The starting design is a 66-residue minibinder against septation protein SpoVG from Heliobacteriaceae. All structures and binding outcomes described here come from computation, not measurement.

Target sequence: MTEVRFNQVNLHGAVKALVSVTIDDSFAVHEIKVIEGKNGLFIAMPSQVLPDGTYQDIVHPLTQETRDYISNILLEAFNSMVEEMNTMKRT

Starting design: SILNLGYTFSAKDIRRFMELMALERGERVPDEEVREIKRLLKSPKFRRQYAAFREMMNRLLEAENQ

Structure prediction before any mutation:
Amino acid sequence: MTEVRFNQVNLHGAVKALVSVTIDDSFAVHEIKVIEGKNGLFIAMPSQVLPDGTYQDIVHPLTQETRDYISNILLEAFNSMVEEMNTMKRT
Amino acid sequence: SILNLGYTFSAKDIRRFMELMALERGERVPDEEVREIKRLLKSPKFRRQYAAFREMMNRLLEAENQ
């Protein structure tokens, strides 16, 4: 079971959210980011800057299937929350 | 505005909360999901989580209006 915690939300910034994910009640990943890029929203895993100035994820899915699964969960949840908020504004 | 939030929900529960909110607004929700929601509403834990989700959504709405 995957649980999602939105630790921070900034609807007007490029980094839209800071998120934590708990997997099977046994493993937590912090500092996942929802980012608005040129081609829409995407998920950035926690990362560190290397000596050559590039970024490396310090936690990452091992397969593309798992990466897509986590991304879809987080983006679906974030987009749903924004859509619901927009609906609440109309009422 | 930047919100600091502390709410934790399962991915499955978020979808159910969204449908429950839609149902409360009078929007059409598939009968199968309505039956599932009615069963879940018998659980005090589910009701507490739904109340927390609604509080989170209200805080998001307040931040957007500022």

The binder's N-terminal loop and short strand run along the target's first strand, making backbone hydrogen bonds to target T2, V4, N7 and V9. Its first and third helices lie against the target's C-terminal helix, around M81, E84, M85 and M88. Each variant is compared with the parent sequence, meaning the best design so far.

## Variant 1: L61F

Problem: Binder L61, in the third helix, rests against target M85, M88 and K89. What does a phenylalanine do here?

Solution: The variant ranks about the same, and the parent sequence stays. F61 touches target M88 and K89 but not M85, so the larger ring seems to offer little that leucine does not.

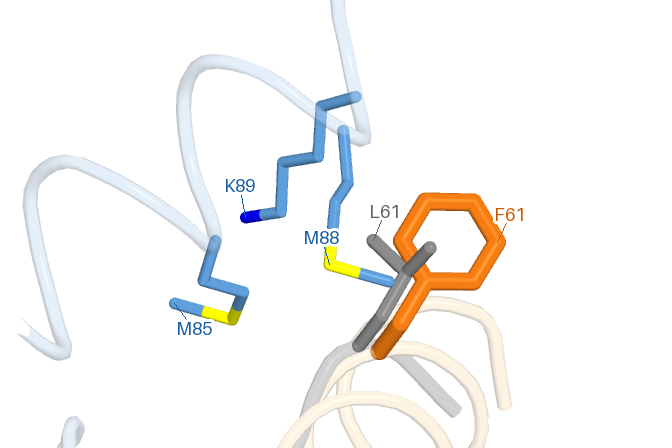
L61F beside target M85, M88 and K89, with the old side chain in gray, the new one in orange and target residues in blue. In every panel, a dashed line is a polar contact in that particular model; only those that persist from model to model count as bonds in the text.

## Variant 2: L60K

Problem: Binder L60, also in the third helix, contacts target V9. How does lysine compare?

Solution: It ranks lower, and no reliable bound arrangement emerges. A likely reason is the cost of placing a charge against a nonpolar patch.

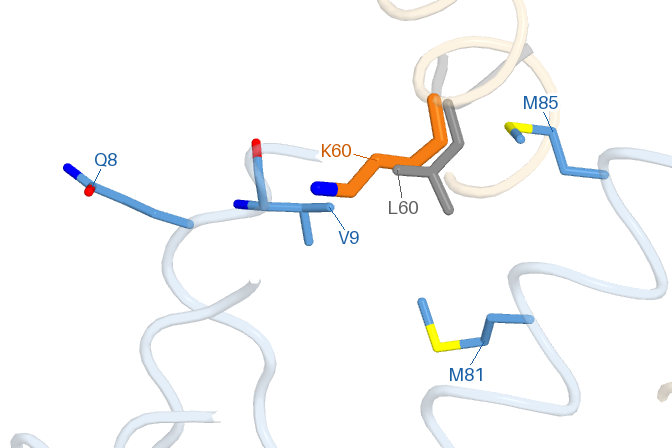
L60K, overlaid on the parent's pose, with target Q8, V9, M81 and M85.

## Variant 3: S1D+L60S

Problem: The binder's terminal S1 only grazes target V9, N10 and H12, while its L60 leans on target V9. What follows when they become aspartate and serine?

Solution: The pair is predicted to impair binding, and the binder's placement becomes uncertain. Serine is probably too small and polar to replace leucine, although S1D may contribute.

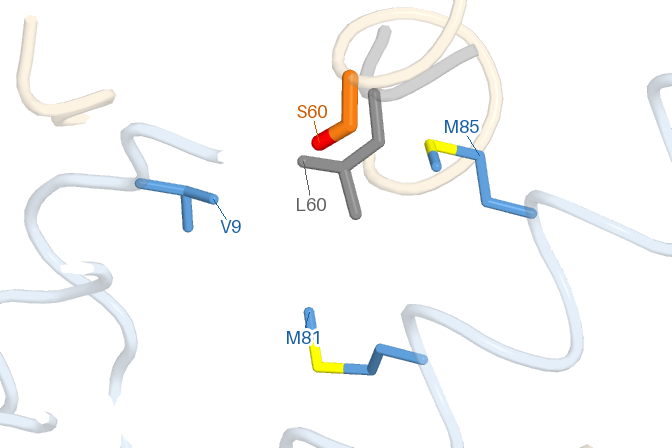
L60S, overlaid on the parent's pose, with target V9, M81 and M85.

## Variant 4: L3Q+E64F

Problem: Binder loop residue L3 makes a backbone hydrogen bond to target V9. In the third helix, E64 touches target L11 and M85, hydrogen-bonds to H12 and forms a salt bridge with K89. How do glutamine and phenylalanine fare?

Solution: This variant ranks lower, with no dependable model of the complex. Phenylalanine cannot keep the glutamate's polar interactions, and glutamine may unsettle the loop, but the two effects cannot be separated.

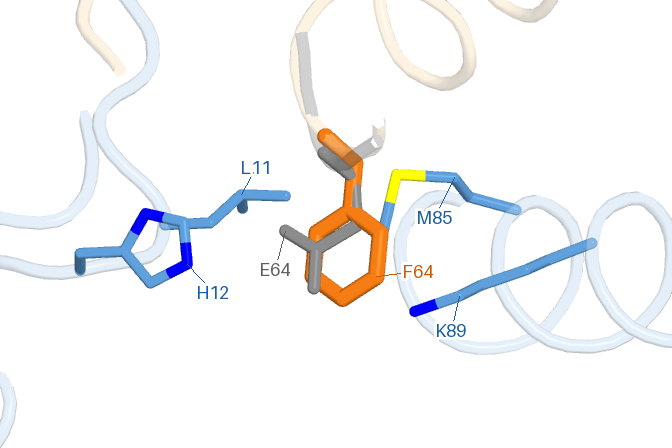
E64F with target L11, H12, M85 and K89.

## Variant 5: L60I

Problem: Binder L60 sits against target V9. Does changing it to its isomer, isoleucine, matter?

Solution: L60I ranks higher and enters the parent sequence. I60 keeps target V9 and also reaches L11 and M85. Elsewhere, binder Y7 gains a backbone hydrogen bond to target F6, and binder F9 settles against that same residue. Branching nearer the backbone seems to fit the space between the target's strand and helix while keeping it nonpolar.

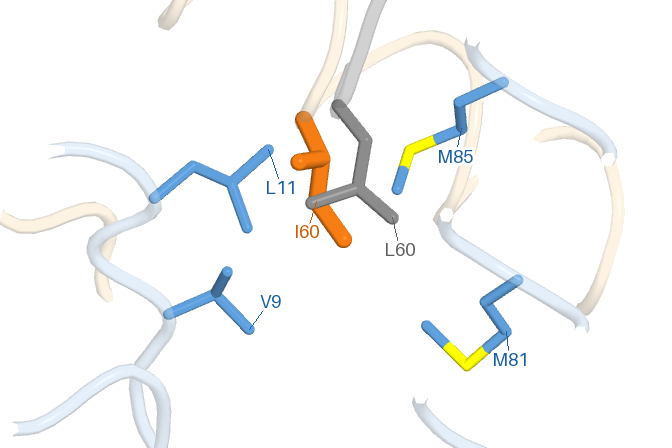
L60I with target V9, L11, M81 and M85.

## Variant 6: S1Q+I60F

Problem: Binder S1 brushes target V9 and N10, and binder I60 lies among target V9, L11 and M85. What happens with glutamine at the terminus and phenylalanine at position 60?

Solution: The variant ranks far lower and cannot be placed with confidence. The ring may be too bulky for a site that suits isoleucine, though S1Q is not tested alone.

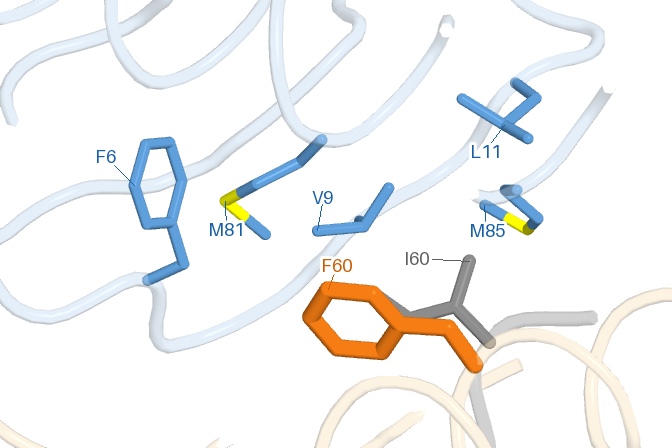
I60F with target F6, V9, L11, M81 and M85.

## Variant 7: Y7M+F9L

Problem: In the binder's strand, Y7 and F9 make backbone hydrogen bonds to target F6 and V4 respectively, and F9 also rests against target F6. What is the effect of replacing both rings with nonaromatic, hydrophobic side chains?

Solution: Binding is predicted to be severely impaired, and the bound position is unresolved. Both new residues can still make backbone bonds, so one or both rings probably supply packing or hold the strand in shape.

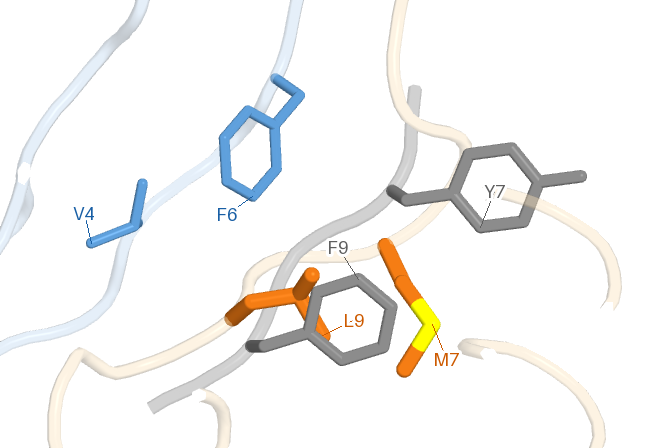
Y7M+F9L, overlaid on the parent's pose, with target V4 and F6.

## Variant 8: A22R+E64Y

Problem: Binder A22, in the first helix, has no consistent target contact. Binder E64 now touches target L11 and H12 and pairs with K89. How do arginine and tyrosine compare?

Solution: Together they are predicted to improve binding, and both are carried forward. R22 forms a salt bridge with target E83. Y64 lies along target N10, L11 and H12 and hydrogen-bonds to the backbone of V9 and L11, while binder G6 gains a backbone bond to target F6. Tyrosine offers a hydroxyl that phenylalanine lacks, which may suit this target loop, but either substitution could account for the gain.

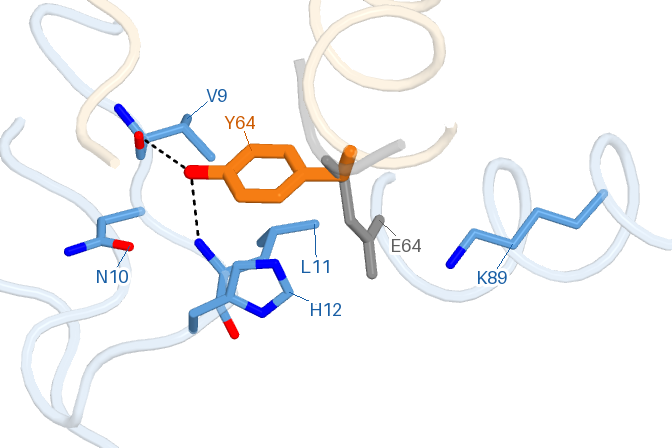
E64Y with target V9, N10, L11, H12 and K89.

## Variant 9: G6W

Problem: Binder G6, just before the strand, bonds to target F6 through its backbone. What does adding a tryptophan side chain do?

Solution: G6W ranks far lower, leaving no trustworthy picture of the interface. Glycine may permit a backbone turn or close approach that tryptophan prevents.

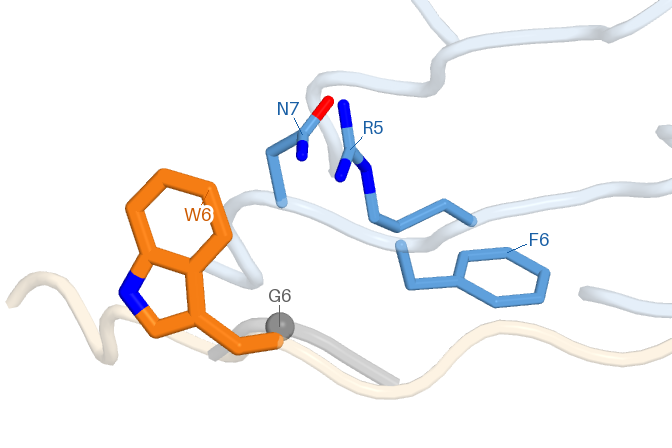
G6W with target R5, F6 and N7.

## Variant 10: S1N+Y7K

Problem: Binder S1 lightly touches target V9, N10 and H12, and binder Y7 pairs with the backbone of target F6. Where do asparagine and lysine leave the design?

Solution: It ranks much lower, with no clear docking position. The contacts do not explain this, since lysine can make the same backbone bond. Both variants that replace Y7 fare badly, hinting that its ring supports the binder's own structure, but each carries a second substitution.

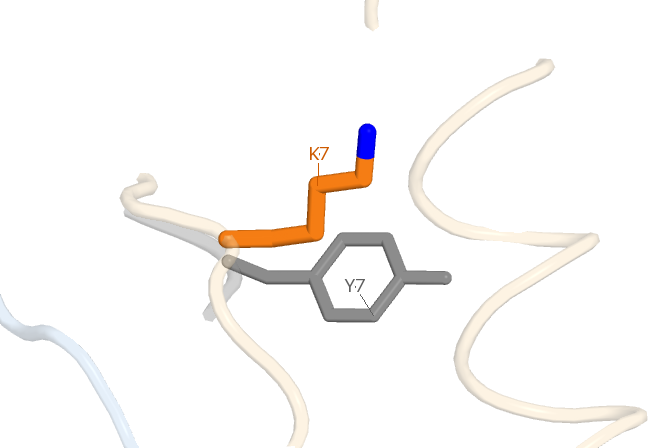
Y7K, with no target residue near enough to be drawn.

## Variant 11: L5A

Problem: Binder loop residue L5 contacts target F6 and V9 and makes a backbone hydrogen bond to N7. What comes of shortening it to alanine?

Solution: The substitution is predicted to impair binding greatly, and the complex is no longer modelled reliably. A methyl group probably cannot cover the nonpolar surface that leucine does.

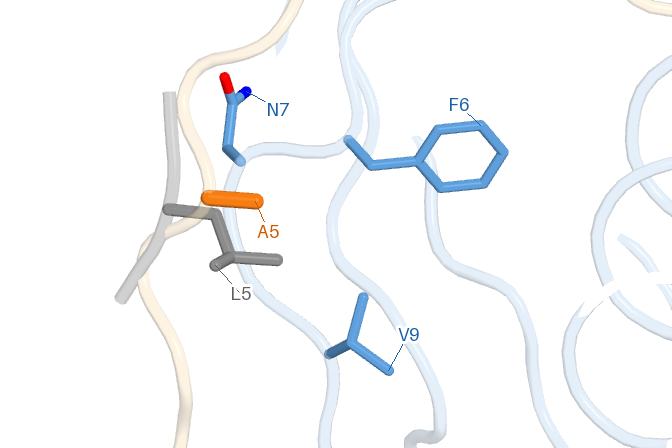
L5A with target F6, N7 and V9.

## Variant 12: M18V+L61F

Problem: Binder M18, in the first helix, touches target S80 and E84, while binder L61 touches target M88 and K89. How does a smaller valine combine with a larger phenylalanine?

Solution: The combination ranks higher and becomes the parent sequence. V18 contacts target S80, and F61 spans target M85, M88 and K89, although binder I60 loses touch with target V9. L61F alone made little difference earlier, which suggests a role for the compact valine, but the surrounding sequence has since changed and the two may act together.

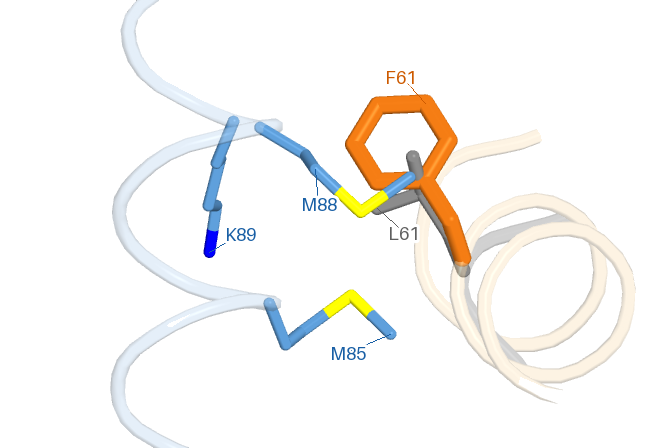
L61F with target M85, M88 and K89.

## Variant 13: R25N

Problem: Binder R25, in the first helix, forms a salt bridge with target E84. What does a short, neutral asparagine do in its place?

Solution: R25N is predicted to improve binding and is kept. N25 hydrogen-bonds to target E84. Binder T8, I14 and V18 gain contacts with target R5, V4 and M81 respectively, while binder M21 leaves target E84. The shorter side chain may let the helix seat better while retaining a polar link.

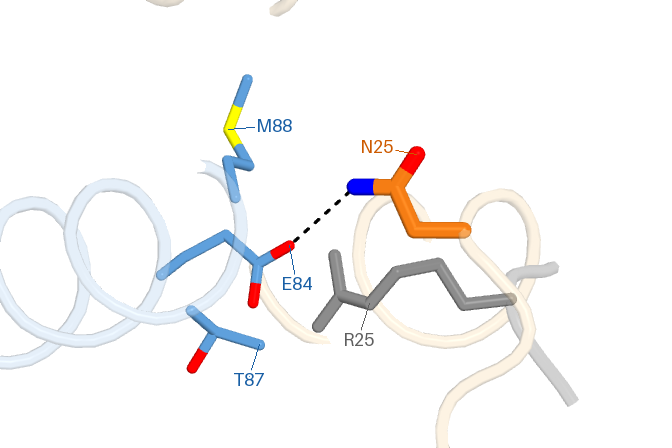
R25N with target E84, T87 and M88.

## Variant 14: V18S+Y64E

Problem: Binder V18 rests on target S80 and M81. Binder Y64 lies along target N10, L11 and H12, bonding to the L11 backbone. What results from serine at position 18 and the original glutamate at 64?

Solution: The pair ranks far lower. S18 only skims target S80 and E84. E64 touches target L11 and H12 and hydrogen-bonds to H12, but lacks the N10 contact and the backbone bond. Reduced packing at both sites is a plausible cause.

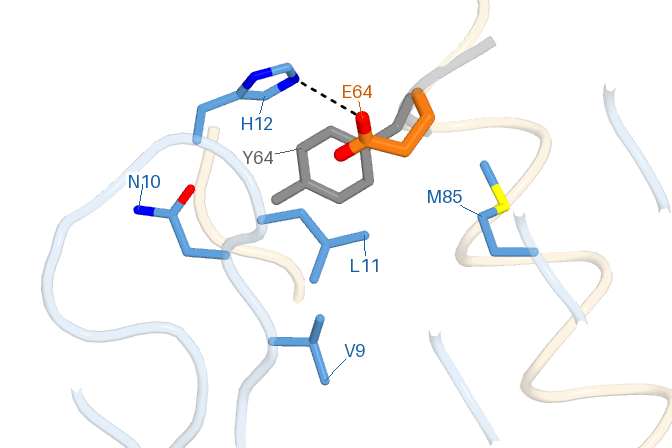
Y64E with target V9, N10, L11, H12 and M85.

## Variant 15: Y64E

Problem: What if binder Y64, lying against target N10, L11 and H12, becomes glutamate while V18 stays?

Solution: Alone, Y64E ranks lower. E64 touches target L11 and hydrogen-bonds to H12, apparently a poor trade for the ring's broad contact and backbone bond. This isolates a benefit of tyrosine, and the steeper fall in variant 14 suggests that V18S adds its own cost.

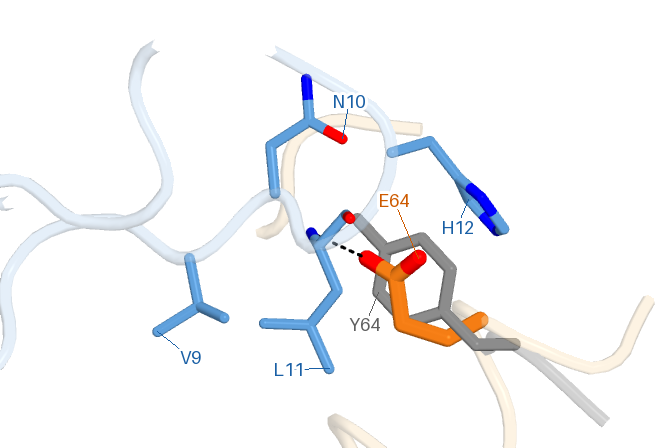
Y64E with target V9, N10, L11 and H12.

## Variant 16: V18P

Problem: Binder V18 contacts target S80 and M81. How does proline, of similar size, behave there?

Solution: Proline is predicted to impair binding. P18 touches target S80 and E84 but not M81, and binder R22 and E27 lose their contacts with target E84 and T87 respectively. Lacking a backbone NH, proline probably distorts the first helix.

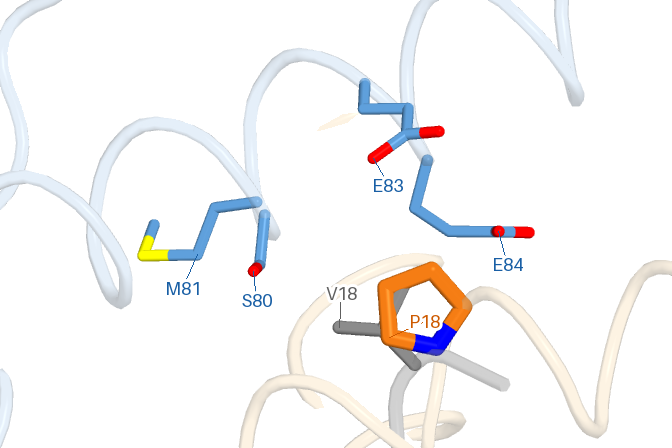
V18P with target S80, M81, E83 and E84.

## What this target wants

The best design is variant 13, which carries M18V+A22R+R25N+I60 in place of L60+L61F+E64Y, ranks far higher than the start and has a confidently predicted interface.

Final design: SILNLGYTFSAKDIRRFVELMRLENGERVPDEEVREIKRLLKSPKFRRQYAAFREMMNRIFEAYNQ

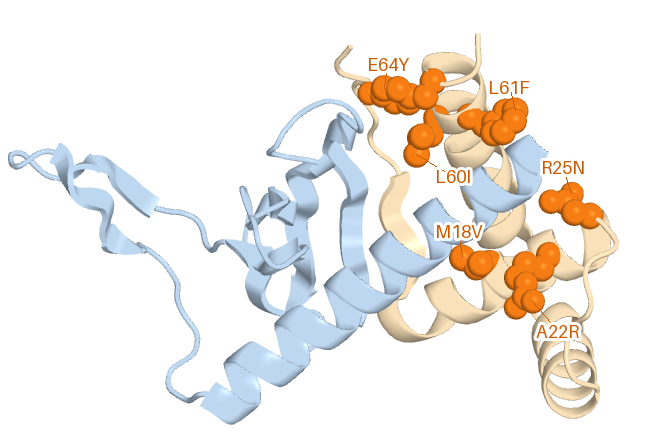
The final complex, with the target in pale blue, the binder in pale orange and side chains that differ from the start as orange spheres.

The predictions favor a binder that pairs its backbone with the target's first strand, keeping leucine at binder position 5 and glycine at 6. Aromatic residues at 7 and 9 also appear preferred, although that evidence comes from paired substitutions.

In the binder's third helix, they favor isoleucine at 60, near target V9 and M85, and tyrosine at 64, along the target loop from N10 to H12. Position 61 accepts leucine or phenylalanine against target M88 and K89. In the first helix, the preferred design has a compact, nonpolar valine at 18, facing target S80 and M81, and asparagine at 25, bonding to target E84. Arginine at 22 is retained, but its own contribution is untested, and in the final model it rests against target E84 without the earlier salt bridge.

The predictions argue against trimming binder position 5, adding bulk at 6, placing proline or serine at 18, and restoring glutamate at 64. At position 60 they disfavor lysine and, less certainly, side chains as small as serine or as large as phenylalanine.